User: The target is HigA, the antidote protein of a bacterial toxin-antitoxin module, and the binder is a nanobody.

Target sequence: MNKREIPLIHPGEILLEDWLKPLGISQYALAKAIDVPPRRINEIILGKRGISADTALRLGAFFNTDAQSWLNLQSHYDAETARIALAPTLAHIVPFRAAGTAASV

Starting nanobody: QVQLVESGGGLVQPGGSLRLSCAASGFTIRDYVMTWVRQAPGKGPEWIAVIHRRGFLFRTDSTKGRFTISRDNAKNTLYLQMTSLKPEDTALYYCAKGARLDEIEKYRGPGTQVTVSS

Backbone model:
Amino acid sequence: MNKREIPLIHPGEILLEDWLKPLGISQYALAKAIDVPPRRINEIILGKRGISADTALRLGAFFNTDAQSWLNLQSHYDAETARIALAPTLAHIVPFRAAGTAASV
Amino acid sequence: QVQLVESGGGLVQPGGSLRLSCAASGFTIRDYVMTWVRQAPGKGPEWIAVIHRRGFLFRTDSTKGRFTISRDNAKNTLYLQMTSLKPEDTALYYCAKGARLDEIEKYRGPGTQVTVSS
Repeated sequence: MNKREIPLIHPGEILLEDWLKPLGISQYALAKAIDVPPRRINEIILGKRGISADTALRLGAFFNTDAQSWLNLQSHYDAETARIALAPTLAHIVPFRAAGTAASV
Repeated sequence: QVQLVESGGGLVQPGGSLRLSCAASGFTIRDYVMTWVRQAPGKGPEWIAVIHRRGFLFRTDSTKGRFTISRDNAKNTLYLQMTSLKPEDTALYYCAKGARLDEIEKYRGPGTQVTVSS
């Protein structure tokens, strides 16, 4: 069994490493600029909190990115996290009508 | 040696669509952040979209979702799909290896002109 897949990247890592650090913006300065409590930004950076639609819109306004770019990062993280946890359950779900389409071959 | 060559520009009517291509050689685009930039006459350069090494996309809000970056790693080619084109989209469009300002200035192609006019 492979114990390690390529590690999932939490959206907070992208925010910290690809936006805040290169631009020289502290977590506190970001929080003040987008009018949110500093704890929200800190928890996102630490991987303890996801990027909500509210946060995505605020980040989009500040960085001039569309908010969907931030939500896509979060959706990818959530889907891959869930896939790992649900793997045994998903193995038991029977696809709808998959057998019917194969009857003509 | 890093080379980037854009194509696909031209004259198009408002509301039209274009797909720009950026053929890369001398490096593997999958391994780098890749960026599309445009520059209109008399204006500074404006970043349009970025694709991260791991496939994550960031788009400028300025184009309101009309432009989408993509890549074909097998062809080592970057794309910009443009839809609902407007006269204000008229600019020289170029691709770059990297997303930082110094990278965009140093590792870019010569660009392809897009002109949107009725």

What is the site like?

Model: HigA's helices present hydrophobic side chains, including Ile14, Trp19, Leu23, Trp70 and Leu73, along with the acidic Glu13 and Asp18. Its loops add Ile6, Ile9 and the polar stretch from Asn64 to Asp66. Numbering is sequential along each chain, with no antibody scheme. All structures and outcomes here are predictions, with no binding measurements behind them. Each design is compared with the parent, meaning the best design so far.

User: What does F58Y, in the nanobody's CDR2, do?

Model: Predicted affinity falls. The replacement adds a hydroxyl to the ring, but neither this design nor the parent is placed reliably on HigA, so contacts cannot explain the result.

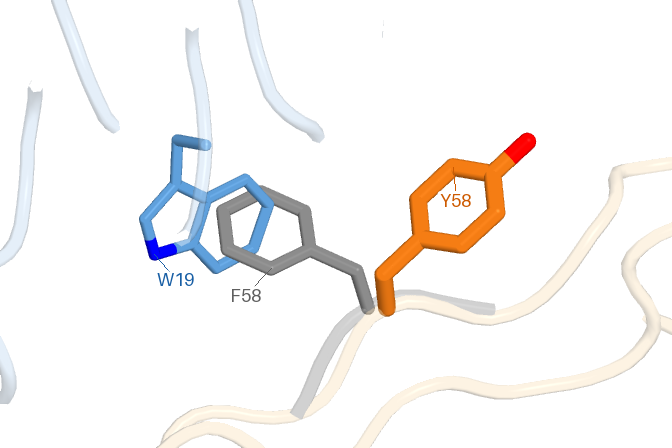
F58Y near target Trp19, with the parent laid onto the new pose; the old side chain is gray, the new one orange and target residues blue. Here and below, any dashes link polar atoms that lie close in one sampled model; the description keeps to bonds found in a majority of the models.

User: And F58S/R59L?

Model: It lowers predicted affinity. CDR2 gives up an aromatic ring and a positive charge together, and the binding position stays uncertain.

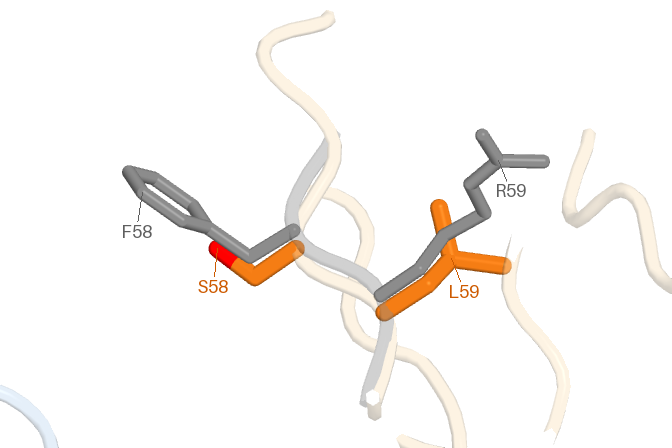
F58S/R59L, with the parent laid onto the new pose and no target residue near enough to draw.

User: What about F58Y/R59Y?

Model: Predicted affinity falls here too. The adjacent tyrosines offer rings and hydrogen-bonding groups, yet no dependable complex emerges.

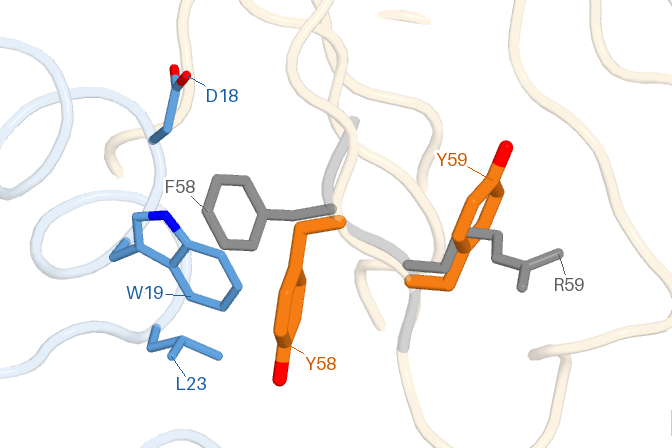
F58Y/R59Y near target Asp18, Trp19 and Leu23, with the parent laid onto the new pose.

User: How does F56Y/F58Y fare?

Model: Its predicted affinity is below the parent's. Both CDR2 rings become more polar, but their placement is too uncertain to interpret.

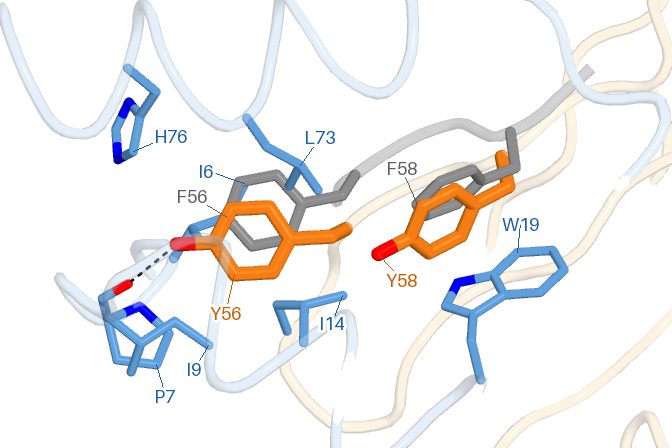
F56Y/F58Y with target residues including Ile14, Trp19, Leu73 and His76.

User: And F58L?

Model: Predicted affinity drops. Leucine keeps the hydrophobic character without the ring, and again there are no trustworthy contacts to compare. The starting nanobody remains the parent.

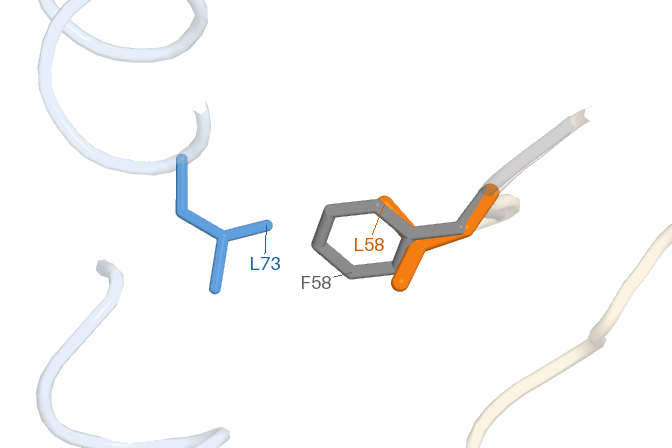
F58L near target Leu73, with the parent laid onto the new pose.

User: What happens with H52L?

Model: Predicted affinity rises sharply, and this design becomes the parent. The nanobody now has a well-defined position, with Leu52 in CDR2 resting against HigA's Asp18. A nonpolar side chain may fit that helix surface better than histidine's polar ring. In this complex, the binder's Phe56 and Phe58 lie against the hydrophobic helical patch.

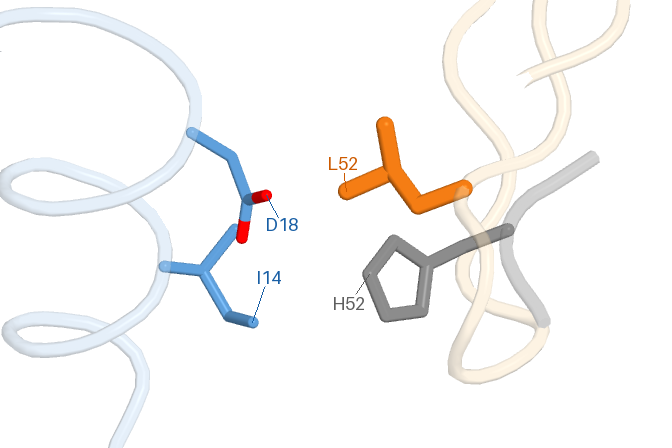
H52L beside target Ile14 and Asp18.

User: What does R59F do?

Model: It reduces predicted affinity. The binder's Arg59 lies against HigA's Asp66 and forms a salt bridge with it. Phenylalanine loses both interactions, though the backbone hydrogen bonds to target Asp66 and Ser69 survive. The neighbouring Phe58 also loses contact with target Thr65, so the cost may come partly from the new ring disturbing the local fit.

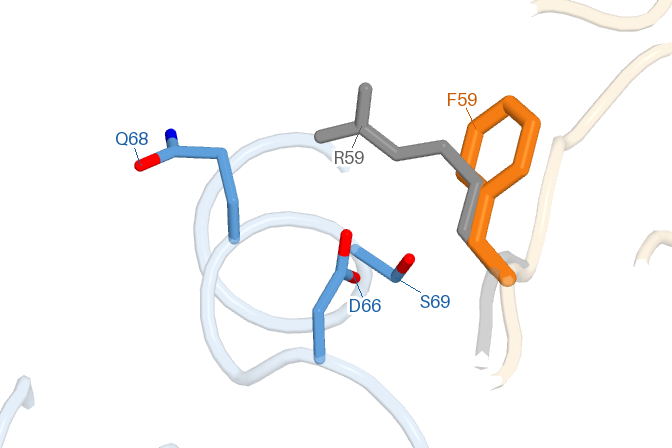
R59F beside target Asp66, Gln68 and Ser69.

User: And L57R/F58W?

Model: Predicted affinity falls steeply. In the parent, Leu57 only grazes HigA's Ser69, while Phe58 nestles among target Ile14, Trp19, Thr65, Ser69, Trp70 and Leu73. The new design has no reliable placement. Tryptophan may be too large for that pocket, although the arginine could contribute.

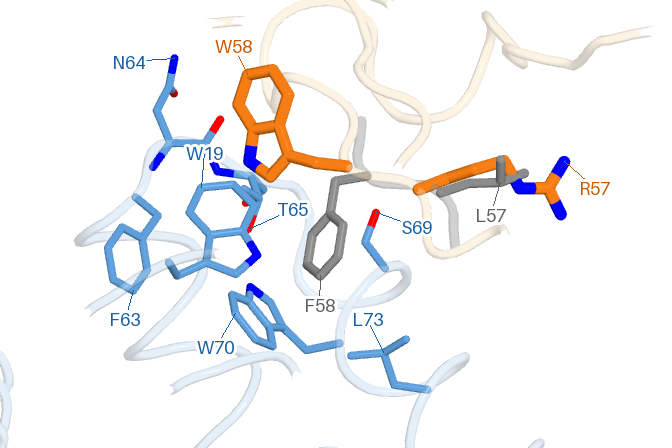
L57R/F58W laid onto the parent's pose, near target residues including Trp19, Thr65, Trp70 and Leu73.

User: What about F58M/A99V?

Model: There is a large fall in predicted affinity. Met58 stays in the pocket but no longer reaches target Ile14 or Thr65, and the binder's Arg54 loses its salt bridges to Glu13 and Asp18. In CDR3, Val99 touches target Pro22, whereas alanine has no steady contact. The binder's Arg100 also meets Pro22, and Arg54 meets target Ile6, but these gains apparently do not compensate.

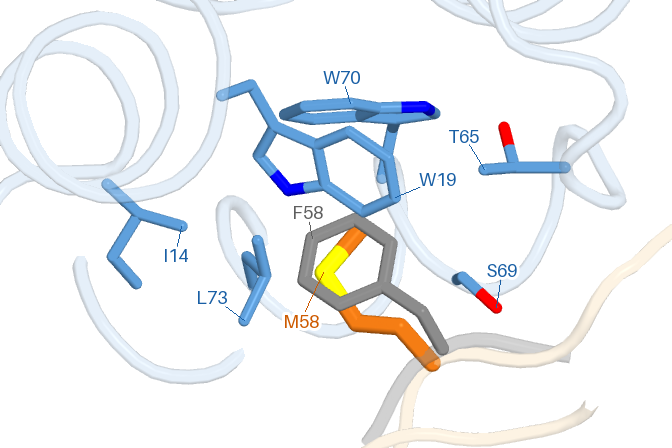
F58M among target Ile14, Trp19, Thr65, Ser69, Trp70 and Leu73.

User: How does F56I/F58I do?

Model: Predicted affinity drops heavily, and the binding position becomes uncertain. The parent's Phe56 lies against target Ile14, Leu73 and His76, beside the pocket holding Phe58. Smaller, branched isoleucines probably cannot cover the surface those flat rings do.

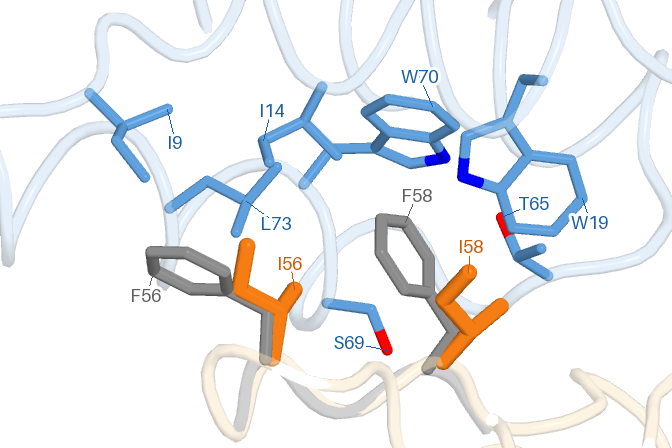
F56I/F58I laid onto the parent's pose, near target residues including Ile14, Trp19, Trp70 and Leu73.

User: And L57K/F58V?

Model: This design falls far below the parent in predicted affinity, with no dependable complex. Lysine adds charge at a peripheral position, while valine replaces the pocket-filling ring. An underfilled pocket is a plausible cause, though the two effects are not separated.

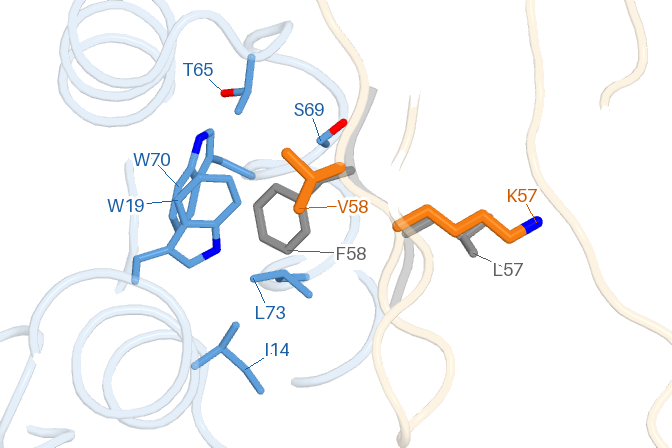
L57K/F58V laid onto the parent's pose, near target residues including Ile14, Trp19, Ser69 and Trp70.

User: What does F58M do alone?

Model: Predicted affinity falls sharply, so this replacement is costly even without A99V. Methionine again keeps target Trp19, Ser69, Trp70 and Leu73 but loses Ile14 and Thr65. The binder's Ser62 gains a hydrogen bond to target Asn64, while its Arg54 loses the salt bridge to Asp18. The pocket seems to need phenylalanine's shape as well as its hydrophobicity.

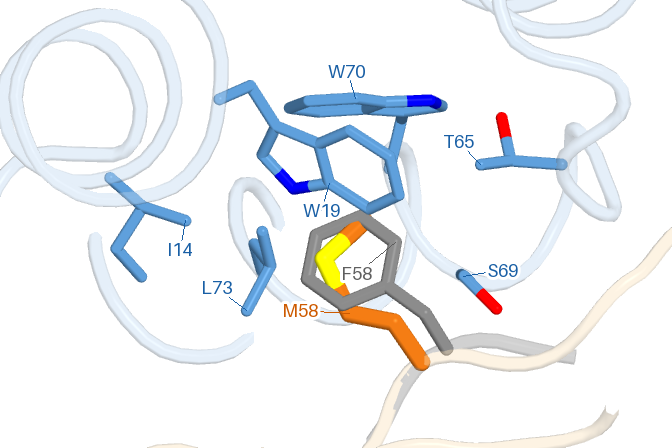
F58M with target residues including Ile14, Trp19, Thr65 and Trp70.

User: What about V50W?

Model: It brings a large rise in predicted affinity and is carried forward with H52L. Val50, in CDR2, makes no steady contact, whereas tryptophan reaches HigA's Trp19 and Thr65. The framework gives up some interactions: Trp47 leaves target Thr65, and Thr60 and Asp61 lose hydrogen bonds with target Asn64. The broad indole ring presumably buries enough surface to outweigh them.

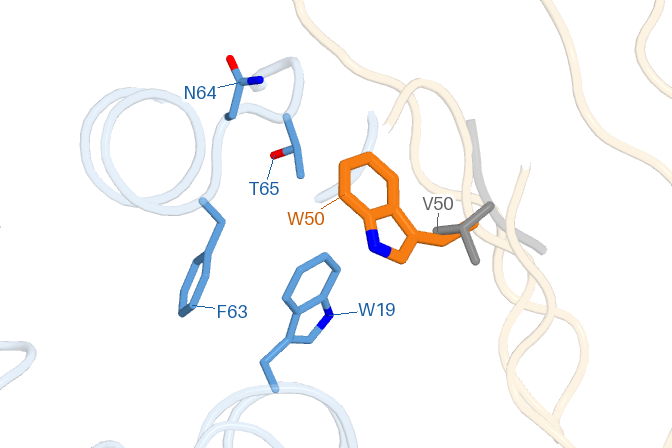
V50W beside target Trp19, Phe63, Asn64 and Thr65.

User: And L57T?

Model: Predicted affinity is essentially unchanged, and the parent stays. Threonine, like leucine, only brushes target Ser69, which suggests this side chain contributes little. The binder's Arg59 settles against target Asp66 without evident benefit.

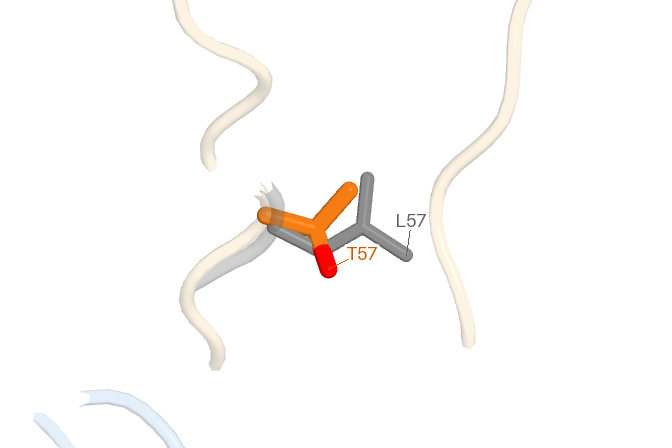
L57T, with no target residue near enough to draw.

User: What happens with G55E?

Model: Predicted affinity plunges. Neither residue at this CDR2 position steadily touches HigA, but the neighbours rearrange. The binder's Arg54 loses its salt bridges to target Glu13 and Asp18, instead meeting Ile6 and the backbone of Pro7, while the binder's Arg53 picks up Glu13. Glycine may permit a turn that glutamate strains, or the added negative charge may be unwelcome near an acidic surface.

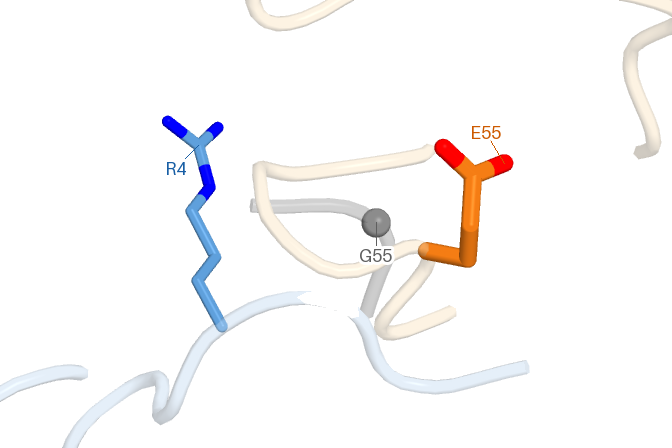
G55E near target Arg4.

User: And F56I on its own?

Model: Predicted affinity falls. Isoleucine keeps the ring's contacts with target Ile14 and Leu73 but misses Ile6 and His76, and the binder's Phe58 loses touch with Leu73. The ring appears both to span a wider surface and to support its neighbour.

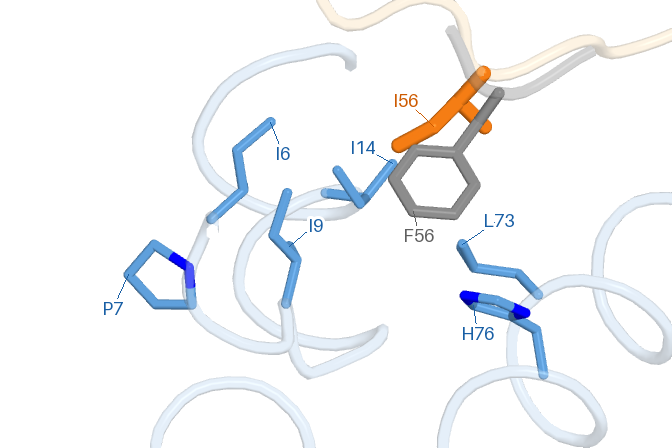
F56I among target residues including Ile6, Ile14, Leu73 and His76.

User: How does R59L fare?

Model: Predicted affinity holds about level, so the parent is kept. Leucine preserves the backbone hydrogen bonds to target Asp66 and Ser69. The salt bridge disappears, and the binder's Asp61 now sits near the like-charged Asp66, with no clear penalty. That bridge therefore seems dispensable, and its loss alone is unlikely to explain R59F.

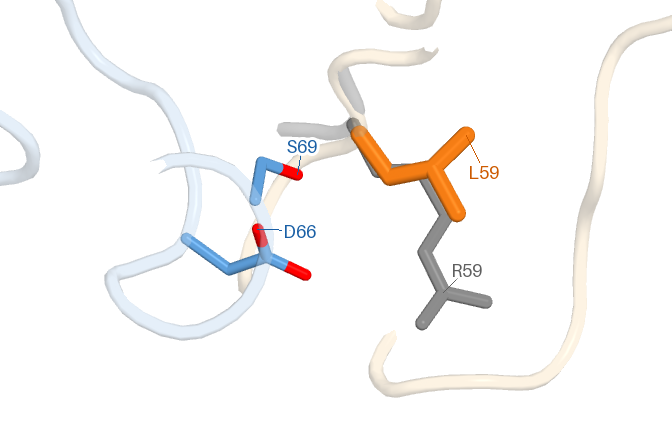
R59L beside target Asp66 and Ser69.

User: What about R53K/A99I?

Model: Predicted affinity rises, and both replacements enter the parent. In CDR2, Arg53's salt bridge with target Asp18 gives way to a glancing contact from lysine. In CDR3, isoleucine reaches target Trp19 and Leu23, where alanine has no steady contact. The added hydrophobic contact is a plausible source of the gain, but neither replacement is tested alone.

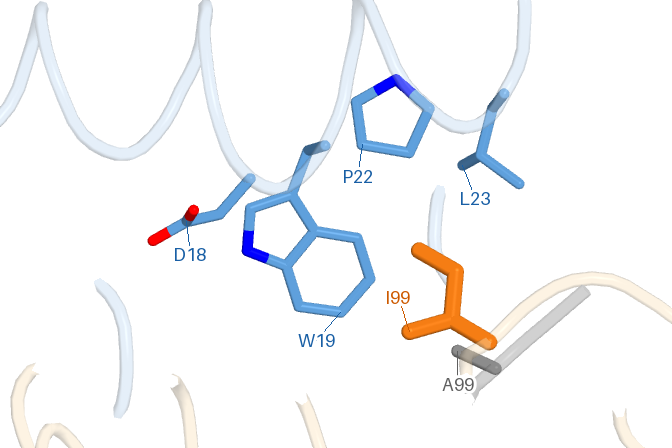
A99I beside target Asp18, Trp19, Pro22 and Leu23.

User: And W50V?

Model: Predicted affinity falls a long way, so Trp50 stays. Valine touches target Trp19 but not Thr65, and the binder's Ile99 loses target Leu23. The binder's Trp47 regains Thr65 and its Arg59 bridges to Asp66, without making up the difference. This reversal supports the value of a large side chain at position 50.

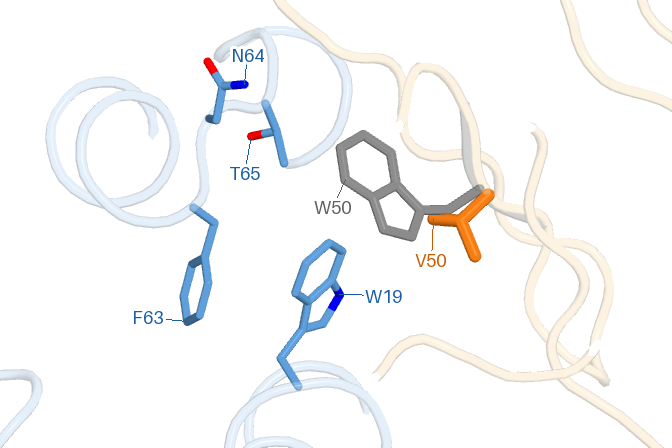
W50V beside target Trp19, Phe63, Asn64 and Thr65.

User: Which design comes out best overall?

Model: The one carrying V50W/H52L/R53K/A99I. Its predicted affinity is far above the starting nanobody's, and its interface is modelled with confidence.

Final nanobody: QVQLVESGGGLVQPGGSLRLSCAASGFTIRDYVMTWVRQAPGKGPEWIAWILKRGFLFRTDSTKGRFTISRDNAKNTLYLQMTSLKPEDTALYYCAKGIRLDEIEKYRGPGTQVTVSS

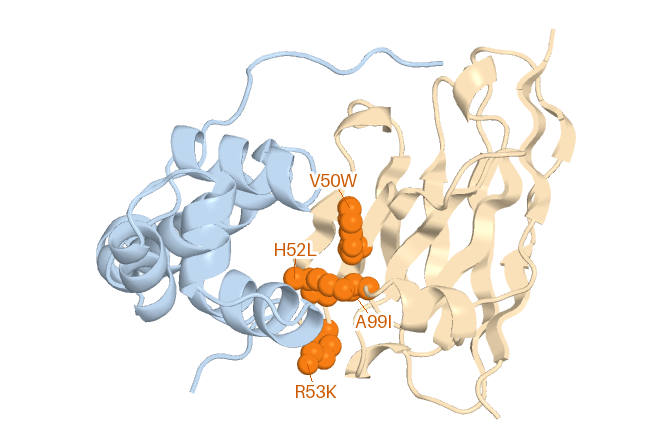
The whole final complex, with HigA pale blue, the nanobody pale orange and side chains that differ from the start as orange spheres.

User: What does HigA want from a binder?

Model: The predictions favor a closely fitted hydrophobic face built mainly from CDR2. At its centre, the binder's Phe58 fills the pocket around target Ile14, Trp19, Trp70 and Leu73. Around it, the preferred residues are phenylalanine at 56 to reach target Ile6 and His76, leucine at 52 against Ile14 and Asp18, and tryptophan at 50 over Trp19 and Thr65. In CDR3, Ile99 extends this face to target Leu23, though its benefit is seen only together with Lys53.

Polar contacts border that core. The binder's Arg54 pairs with target Glu13 and Asp18, although it is never replaced to test its worth, and the backbone at position 59 bonds to target Asp66 and Ser69. Threonine is tolerated at binder position 57, and leucine at 59.

The predictions argue against replacing Phe58, even with another hydrophobic residue, and against shrinking Trp50 or Phe56. They also disfavor histidine at 52, phenylalanine at 59 and glutamate in place of Gly55.